# A minibinder against a NifU family protein

The starting design is a 93-residue minibinder that lays its first helix across a NifU family protein from a Gemmatimonadaceae bacterium, with its second helix alongside. All structures and effects on binding described here are computed predictions, not laboratory measurements.

Target sequence: MKAFSRRAVRSEAAVAETIGEILVQLGPALRIGHCSLDVAEFVAATGLVTVRIQGECPDCDVSPATFLTAIEAHLKLRVPEVREVRLVS

Starting design: NRSARRAEIRFQIRILILTLDVLFEEVEDDEEADRELEKLADWVERMEGSDEIREALRREIEERVEEMRERDREQYNRARRAAERIYRLLGLQ

Modelled complex:
């Protein structure tokens, strides 16, 4: 959230670590089965985070577009440095 | 396809609930929390089937708040106040 993260500009590594911690929370909360999400790359200059999916995600009834849109919106709300998300597997 | 649609709604509700939980846990300032809730309202409005999502979200929040009624009076009162703010700002009334 912006409110508790606004004191100083965070390093690229610190932001990536925060994103990684959030992604660990998302798997169980979203009940996405036997898969995991992690940060493949975060580029501070562009705000682009590449999230890697490993395993059987998403559930066959949830479209990839819905999955990406939800993850992106959630991350942008919690991590102000994030401007765009892409998924790779 | 109704089964796929229901699965997408459940998925959207889960991430919305997670986001709300984080917002109310981490943001102490009421005005900042309201600003974040307004951003969330914009996100929900842009979803396909926004009315259906809002109805499902209200139902899920009510279930969670009512589960607290028998356990902890102060927790229930806080959760009820938070829910009413969410309902007002996200248009779930």
């Amino acid at each position: 959230m912006k409110a508790f993260s606004r004191r100083a500009v965070r390093s690229e590594a610190a932001v990536a670590e925060t994103i990684g911690e959030i992604l660990v929370q998302l798997g169980p909360a979203l009940r996405i089965g036997h898969c995991s999400l992690d940060v493949a790359e975060f580029v501070a200059a562009t705000g682009l985070v590449t999230v890697r999916i490993q395993g059987e995600c998403p559930d066959c009834d949830v479209s990839p577009a819905t999955f990406l849109t939800a993850i992106e919106a959630h991350l942008k709300l919690r991590v102000p440095e994030v401007r765009e998300v892409r998924l790779v597997s | 396809n109704r089964s796929a649609r229901r699965a997408e709604i459940r998925f959207q509700i889960r991430i919305l609930i997670l986001t709300l939980d984080v917002l109310f846990e981490e943001v102490e300032d009421d005005e900042e929390a309201d600003r974040e809730l307004e951003k969330l309202a914009d996100w929900v409005e842009r979803m396909e089937g926004s009315d259906e999502i809002r109805e499902a979200l209200r139902r899920e929040i009510e279930e969670r708040v009512e589960e607290m009624r028998e356990r902890d009076r102060e927790q229930y009162n806080r959760a009820r106040r938070a829910a009413e703010r969410i309902y007002r700002l996200l248009g779930l009334q």

On binder helix 1, E8 hydrogen-bonds to target S63 and T66, while F11 and I15 cover a largely nonpolar patch around target L30 and A70. Further along, binder T19 hydrogen-bonds to target H74, and binder E26 meets target F4. From helix 2, W43 rests on target A70 and A73. Each variant is built on the working design, the best so far, and compared with it.

## Helix 1 and the central patch

The first variant changes L to A at position 16, a binder residue with no steady target contact. The predicted binding outcome is a large loss. The alanine makes no steady contact either, so the interface does not explain the result. The leucine may support the binder's own fold.

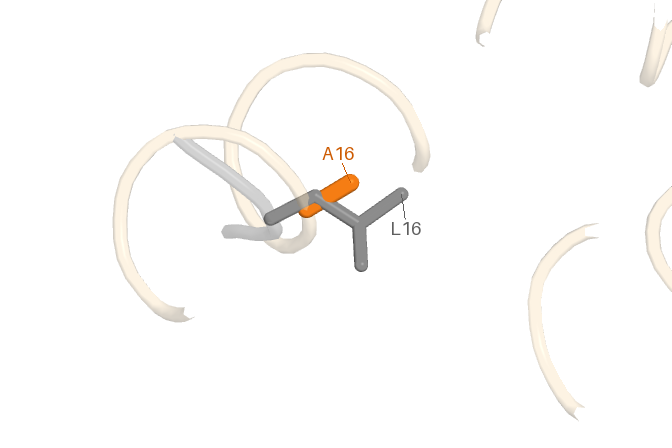
L to A at position 16, with no target residue near enough to draw; in the close-ups, old side chains are gray, new ones orange and target residues blue. Each close-up shows one of several predicted models, with close polar atoms joined by dashes; a bond that most other predictions lack is treated as absent in the text.

The next variant combines F to I at position 11, E to H at 26 and E to A at 32. Binder F11 touches target L30, V62, T66, F67 and A70, E26 touches target F4, and E32 has no steady partner. Together, the substitutions are predicted to weaken binding sharply, and no reliable placement emerges. Isoleucine may fill the aromatic ring's space poorly, but the three effects cannot be separated.

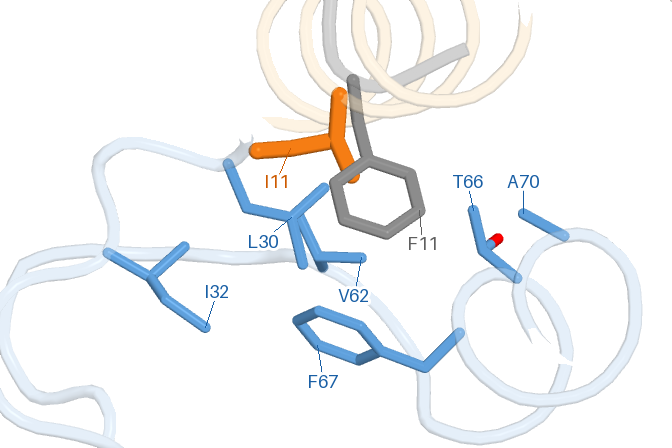
F to I at position 11, with target L30, I32, V62, T66, F67 and A70.

Another variant makes F to W at position 11, Q to Y at 12 and V to M at 22, replacing residues that touch the central patch, target T66 and target R78, respectively. Its affinity is estimated to be far lower than the working design's. The tryptophan reaches target I32 but gives up T66 and A70, the tyrosine lies on A70, and the methionine adds Q25. Binder R10 gains a salt bridge to target D61, but E8 loses its hydrogen bonds to target S63, and R14 leaves target R31. The added bulk may displace these neighbors.

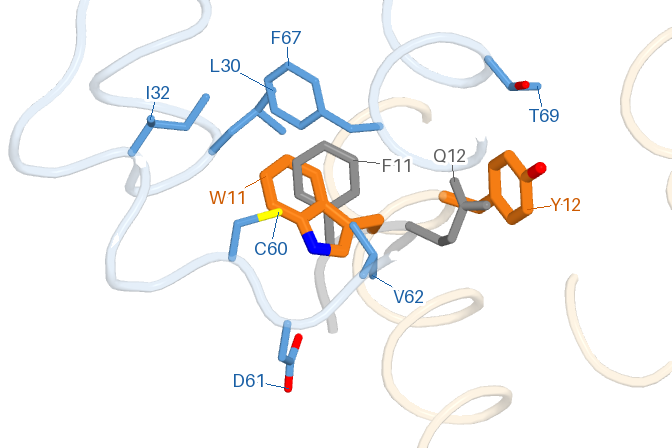
F to W at position 11 and Q to Y at 12, near target L30, I32, V62, F67 and T69.

A single substitution, L to K at position 18, replaces a side chain lying against target A29 and H74. Compared with the working design, this binder shows essentially no change in predicted affinity and is not adopted. The lysine keeps A29 and exchanges H74 for Q25. Its carbon chain can plausibly stand in for leucine while its charge stays in water.

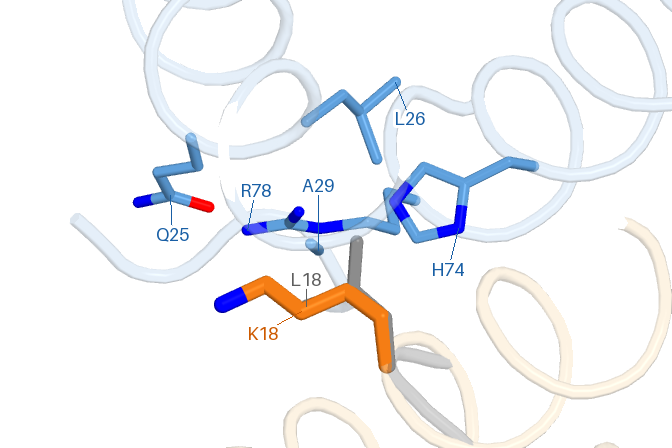
L to K at position 18, with target Q25, L26, A29, H74 and R78.

The following variant carries R to I at position 14, T to H at 19 and V to I at 22. Binder R14 lies on target L30 and R31, despite sharing the latter's charge, T19 hydrogen-bonds to target H74, and V22 touches target R78. This variant is dropped, as it is predicted to bind much worse. Its position on the target is uncertain. Histidine may crowd the space beside H74, although either isoleucine could also be responsible.

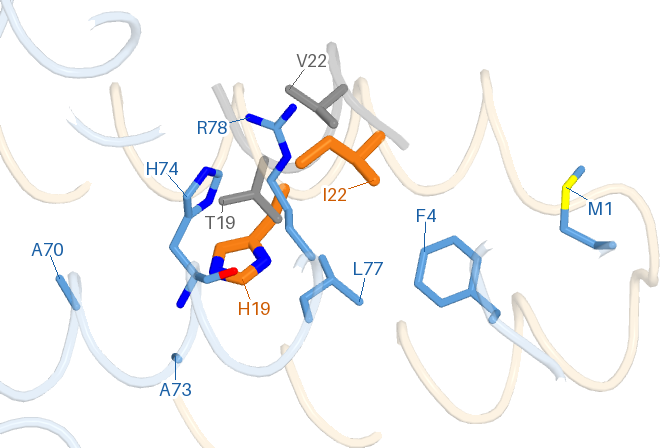
T to H at position 19 and V to I at 22, near target F4, A73, H74, L77 and R78.

Next, I to V at position 15 shortens a side chain that contacts target L30, A70 and H74. Given this substitution, binding is expected to diminish. Valine retains L30 and A70 but no longer reaches H74, and new contacts from binder V22, L23 and E36 to target F4 do not compensate. Isoleucine's extra carbon probably helps fill the center of the interface.

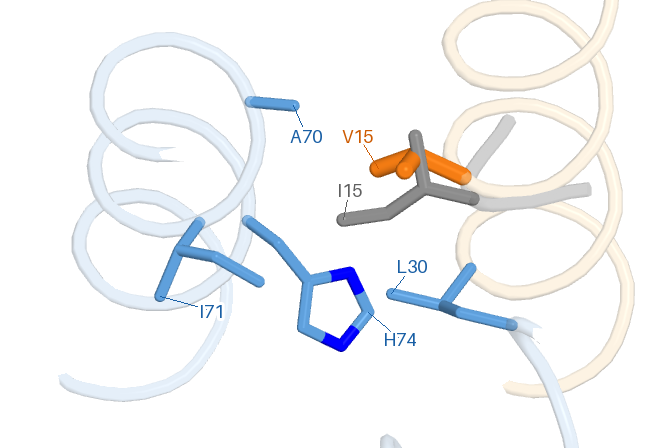
I to V at position 15, with target L30, A70, I71 and H74.

## Along helix 1, from the D61 loop to target F4

Near the binder's N terminus, a variant introduces S to M at position 3, A to L at 4 and Q to R at 12. The first two residues only graze target D61, and Q12 rests on target T66. The computed result for binding is a loss. Methionine finds no steady partner, leucine still only brushes D61, and arginine stays on T66. These small contact changes leave the loss unexplained.

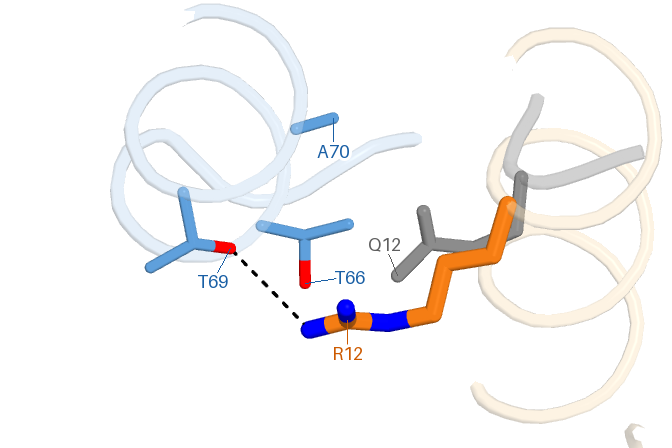
Q to R at position 12, with target T66, T69 and A70.

Another combines A to M at position 7, R to W at 14 and T to L at 19. The original residues meet target D61, the L30 and R31 pair, and H74, respectively. This set is predicted to weaken binding greatly, and the binder has no dependable pose. Leucine cannot make threonine's hydrogen bond, and the two other enlarged or reshaped side chains may fit poorly, but no single cause is established.

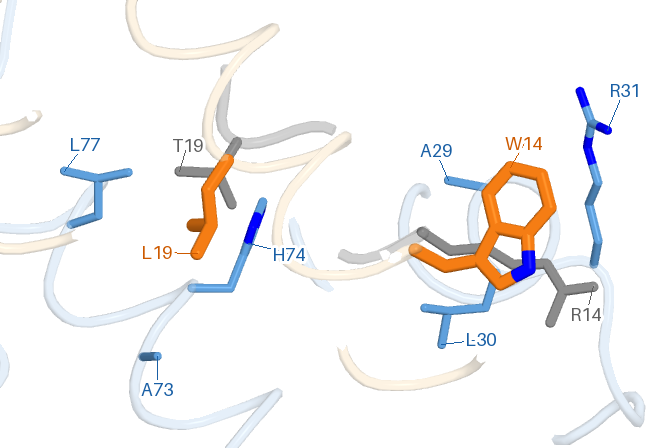
R to W at position 14 and T to L at 19, near target A29, L30, R31, A73, H74 and L77.

The next substitutions are E to L at position 8, F to Y at 11 and E to D at 26. They alter the hydrogen-bonding partner of target S63 and T66, the ring on the central patch and the contact with target F4. Affinity is estimated to fall far below that of the working design. The binder shifts: leucine touches T66 without hydrogen bonds, tyrosine keeps only V62 and F67, and aspartate has no steady contact. Binder A7 leaves target D61, while R14 gains a hydrogen bond to the target L30 backbone. Lost polar anchoring and a hydroxyl on a nonpolar patch could both contribute.

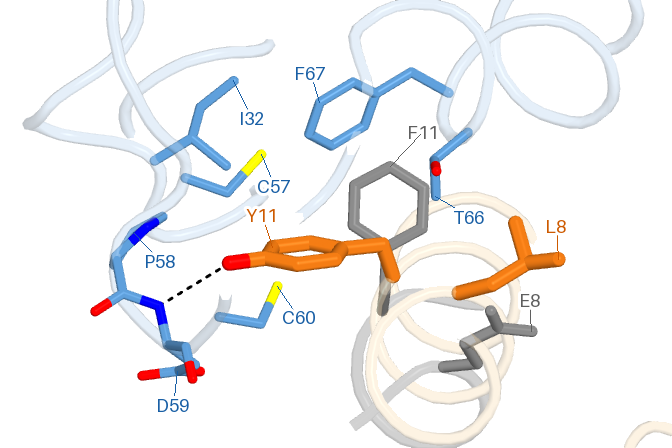
F to Y at position 11 and E to L at 8, near target I32, C57, C60, T66 and F67.

A further variant has E to A at position 8, I to F at 15 and K to E at 39. Binder E8 bonds to target S63 and T66, I15 spans target L30, A70 and H74, and K39 sits near the like-charged target K2. Relative to the working design, it shows a large loss of modelled affinity. Alanine only skims V62 and T66, phenylalanine trades L30 for A73, and the new glutamate finds no steady partner. Any relief from charge repulsion seems outweighed by the missing hydrogen bonds, the altered packing or both.

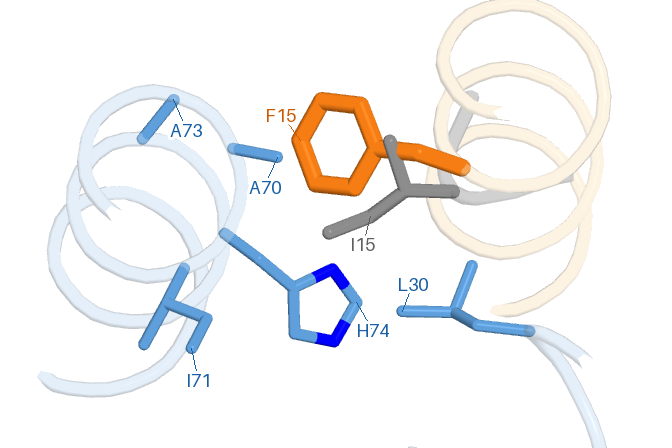
I to F at position 15, with target L30, A70, I71, A73 and H74.

On its own, E to Y at position 26 replaces the glutamate that touches target F4. The variant is set aside, with predicted binding far worse. No trustworthy pose remains to show why. Both the earlier histidine and aspartate variants also fared badly, which would fit a need for glutamate's charge and reach together, though those carried other changes.

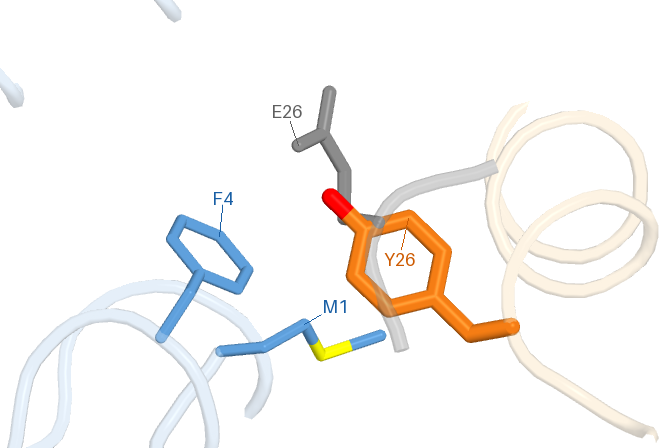
E to Y at position 26, overlaid on the earlier design's pose, with target M1 and F4.

Then come F to Y at position 11, R to A at 14 and T to S at 19, at the binder's contacts with the central patch, target L30 and R31, and target H74. With these substitutions, binding is expected to be greatly diminished. The binder cannot be placed with confidence. Serine keeps a hydroxyl, but both it and alanine offer less packing surface, and tyrosine may again suit the patch poorly.

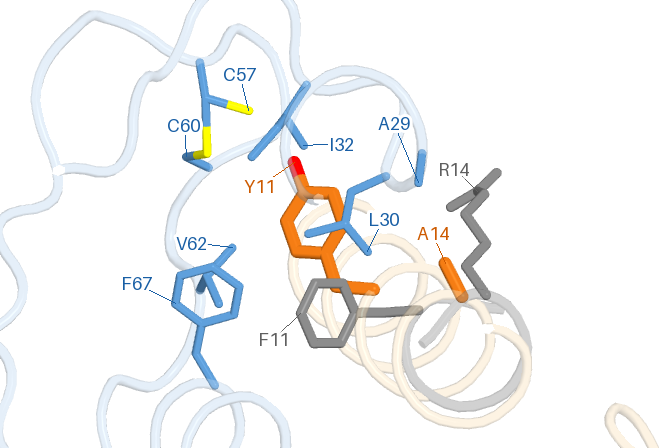
F to Y at position 11 and R to A at 14, near target A29, L30, I32, V62 and F67.

## Helix 2 and the rim around target H74 and L77

On helix 2, E to K at position 36 reverses the charge of a residue that only brushes target L77. The predicted binding outcome is a gain, and this variant becomes the working design. The lysine packs against L77 and hydrogen-bonds to its backbone. A likely reason is that lysine can donate a hydrogen bond to a backbone carbonyl, which glutamate normally cannot.

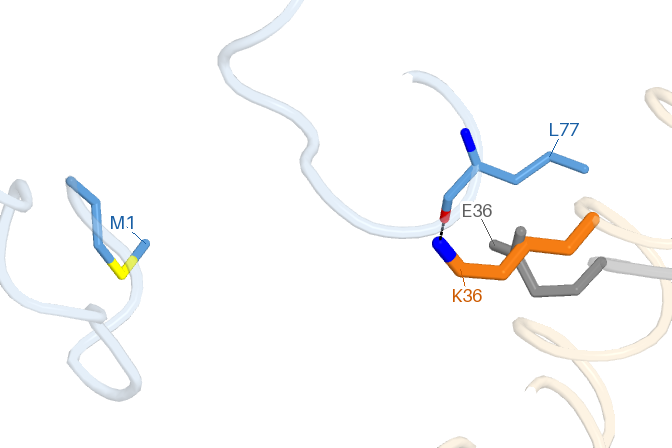
E to K at position 36, with target M1 and L77.

The next variant adds L to F at position 18, K to Q at 39 and L to F at 40. Binder L18 touches target A29 and H74, K39 now has no steady contact, and L40 grazes target L77. The combination is predicted to strengthen binding, and all three are carried forward. F18 covers target Q25, L26, A29 and H74, while Q39 lightly touches target K76 and L77, and F40 just meets L77. Binder T19 and W43 also gain packing on H74. The broader ring at 18 is a plausible contributor, but it is not tested alone.

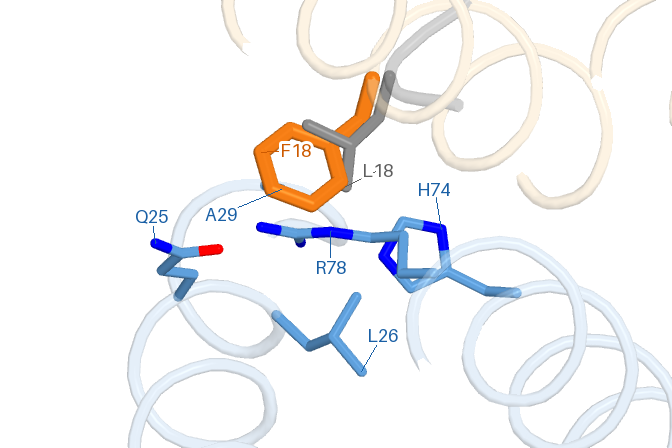
L to F at position 18, with target Q25, L26, A29, H74 and R78.

Another variant makes F to L at position 18, K to E at 36 and Q to K at 39. These residues currently cover target Q25, L26, A29 and H74, bond to the L77 backbone, and skim K76 and L77, respectively. Its affinity is estimated to be lower than the working design's. Leucine loses L26, and the lysine at 39 barely reaches L77. Glutamate leaves L77 to touch target F4 and form a salt bridge with target R6. That bridge, with binder F40 still present, apparently cannot replace what is lost.

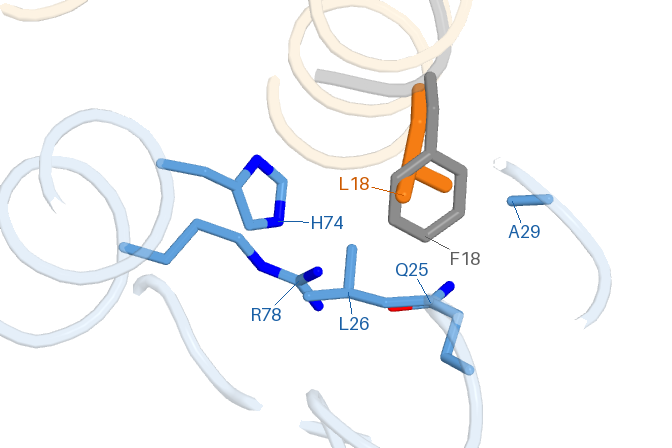
F to L at position 18, with target Q25, L26, A29, H74 and R78.

## The D61 loop and the flanking helix

Back on helix 1, A to H at position 7 enlarges a residue resting on target D61. Predicted affinity is about the same as for the working design, which keeps its alanine. Histidine also touches D61 and adds no new partner, suggesting that this edge has room to spare.

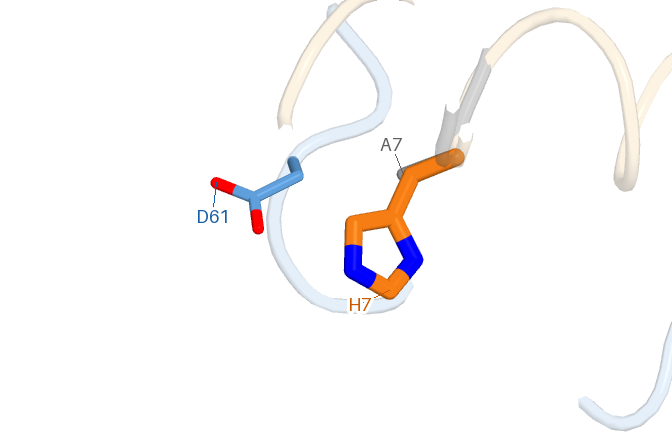
A to H at position 7, with target D61.

A variant spanning both helices has E to Q at position 8, K to V at 36 and W to L at 43. Binder E8 bonds to target T66 and the S63 backbone, K36 bonds to the target L77 backbone, and W43 covers target A70, A73 and H74. It is dropped, since binding is computed to be far worse. Glutamine touches T66 without those bonds, valine only grazes L77, and leucine meets A73 and L77. Binder Q12 gains target T66, but F11 loses it, and L23 loses target L77. Weakening both polar anchors and the aromatic cover together probably explains the size of the loss.

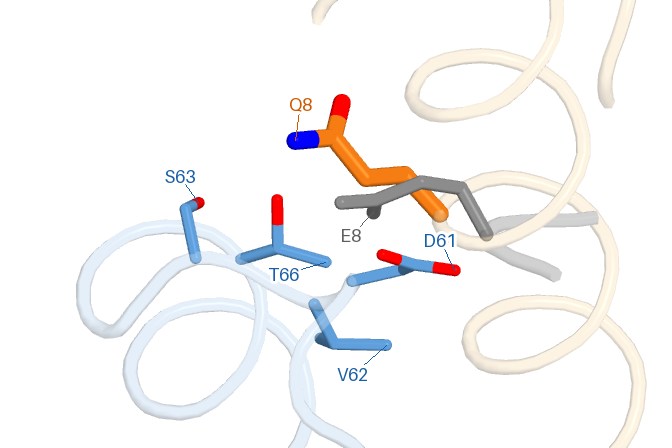
E to Q at position 8, with target D61, V62, S63 and T66.

## What the target wants from a binder

The best design carries L to F at position 18, E to K at 36, K to Q at 39 and L to F at 40. It is predicted to bind far better than the starting design, with a confidently modelled interface.

Final design: NRSARRAEIRFQIRILIFTLDVLFEEVEDDEEADRKLEQFADWVERMEGSDEIREALRREIEERVEEMRERDREQYNRARRAAERIYRLLGLQ

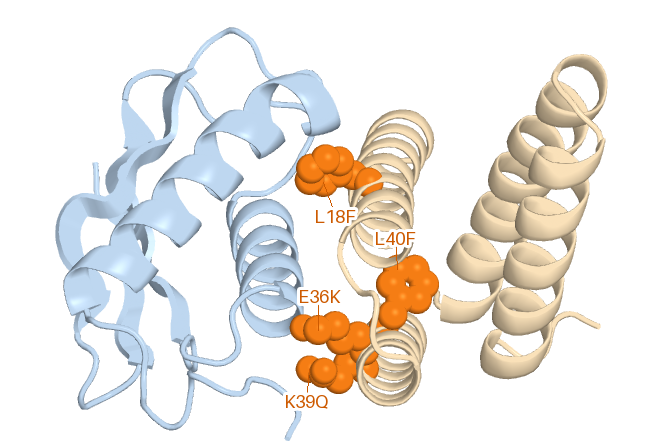
The whole final complex, with the target pale blue, the binder pale orange and side chains that differ from the start as orange spheres.

The predictions favor a closely fitted nonpolar center, with binder F11 and I15 over target L30 and A70, and F18 and W43 against target H74. Valine at 15 appears too small. Every replacement of F11 accompanies a large predicted loss, though always alongside other substitutions.

Around that center, they favor polar side chains that reach specific partners. Binder K36, which bonds to the target L77 backbone, is the one individually demonstrated gain in predicted binding. Binder E26 forms a salt bridge with target R78 in the final model. Binder E8 bonds to target S63 and T66, R14 to the L30 backbone and T19 to H74, although the evidence for these three comes from combined changes.

Position 7 accepts histidine, and position 18 accepts lysine in place of leucine, both without benefit. The predictions argue against tyrosine at 26, against stripping away the hydrogen-bonding anchors, and against trimming binder L16, which appears to matter despite making no steady contact with the target.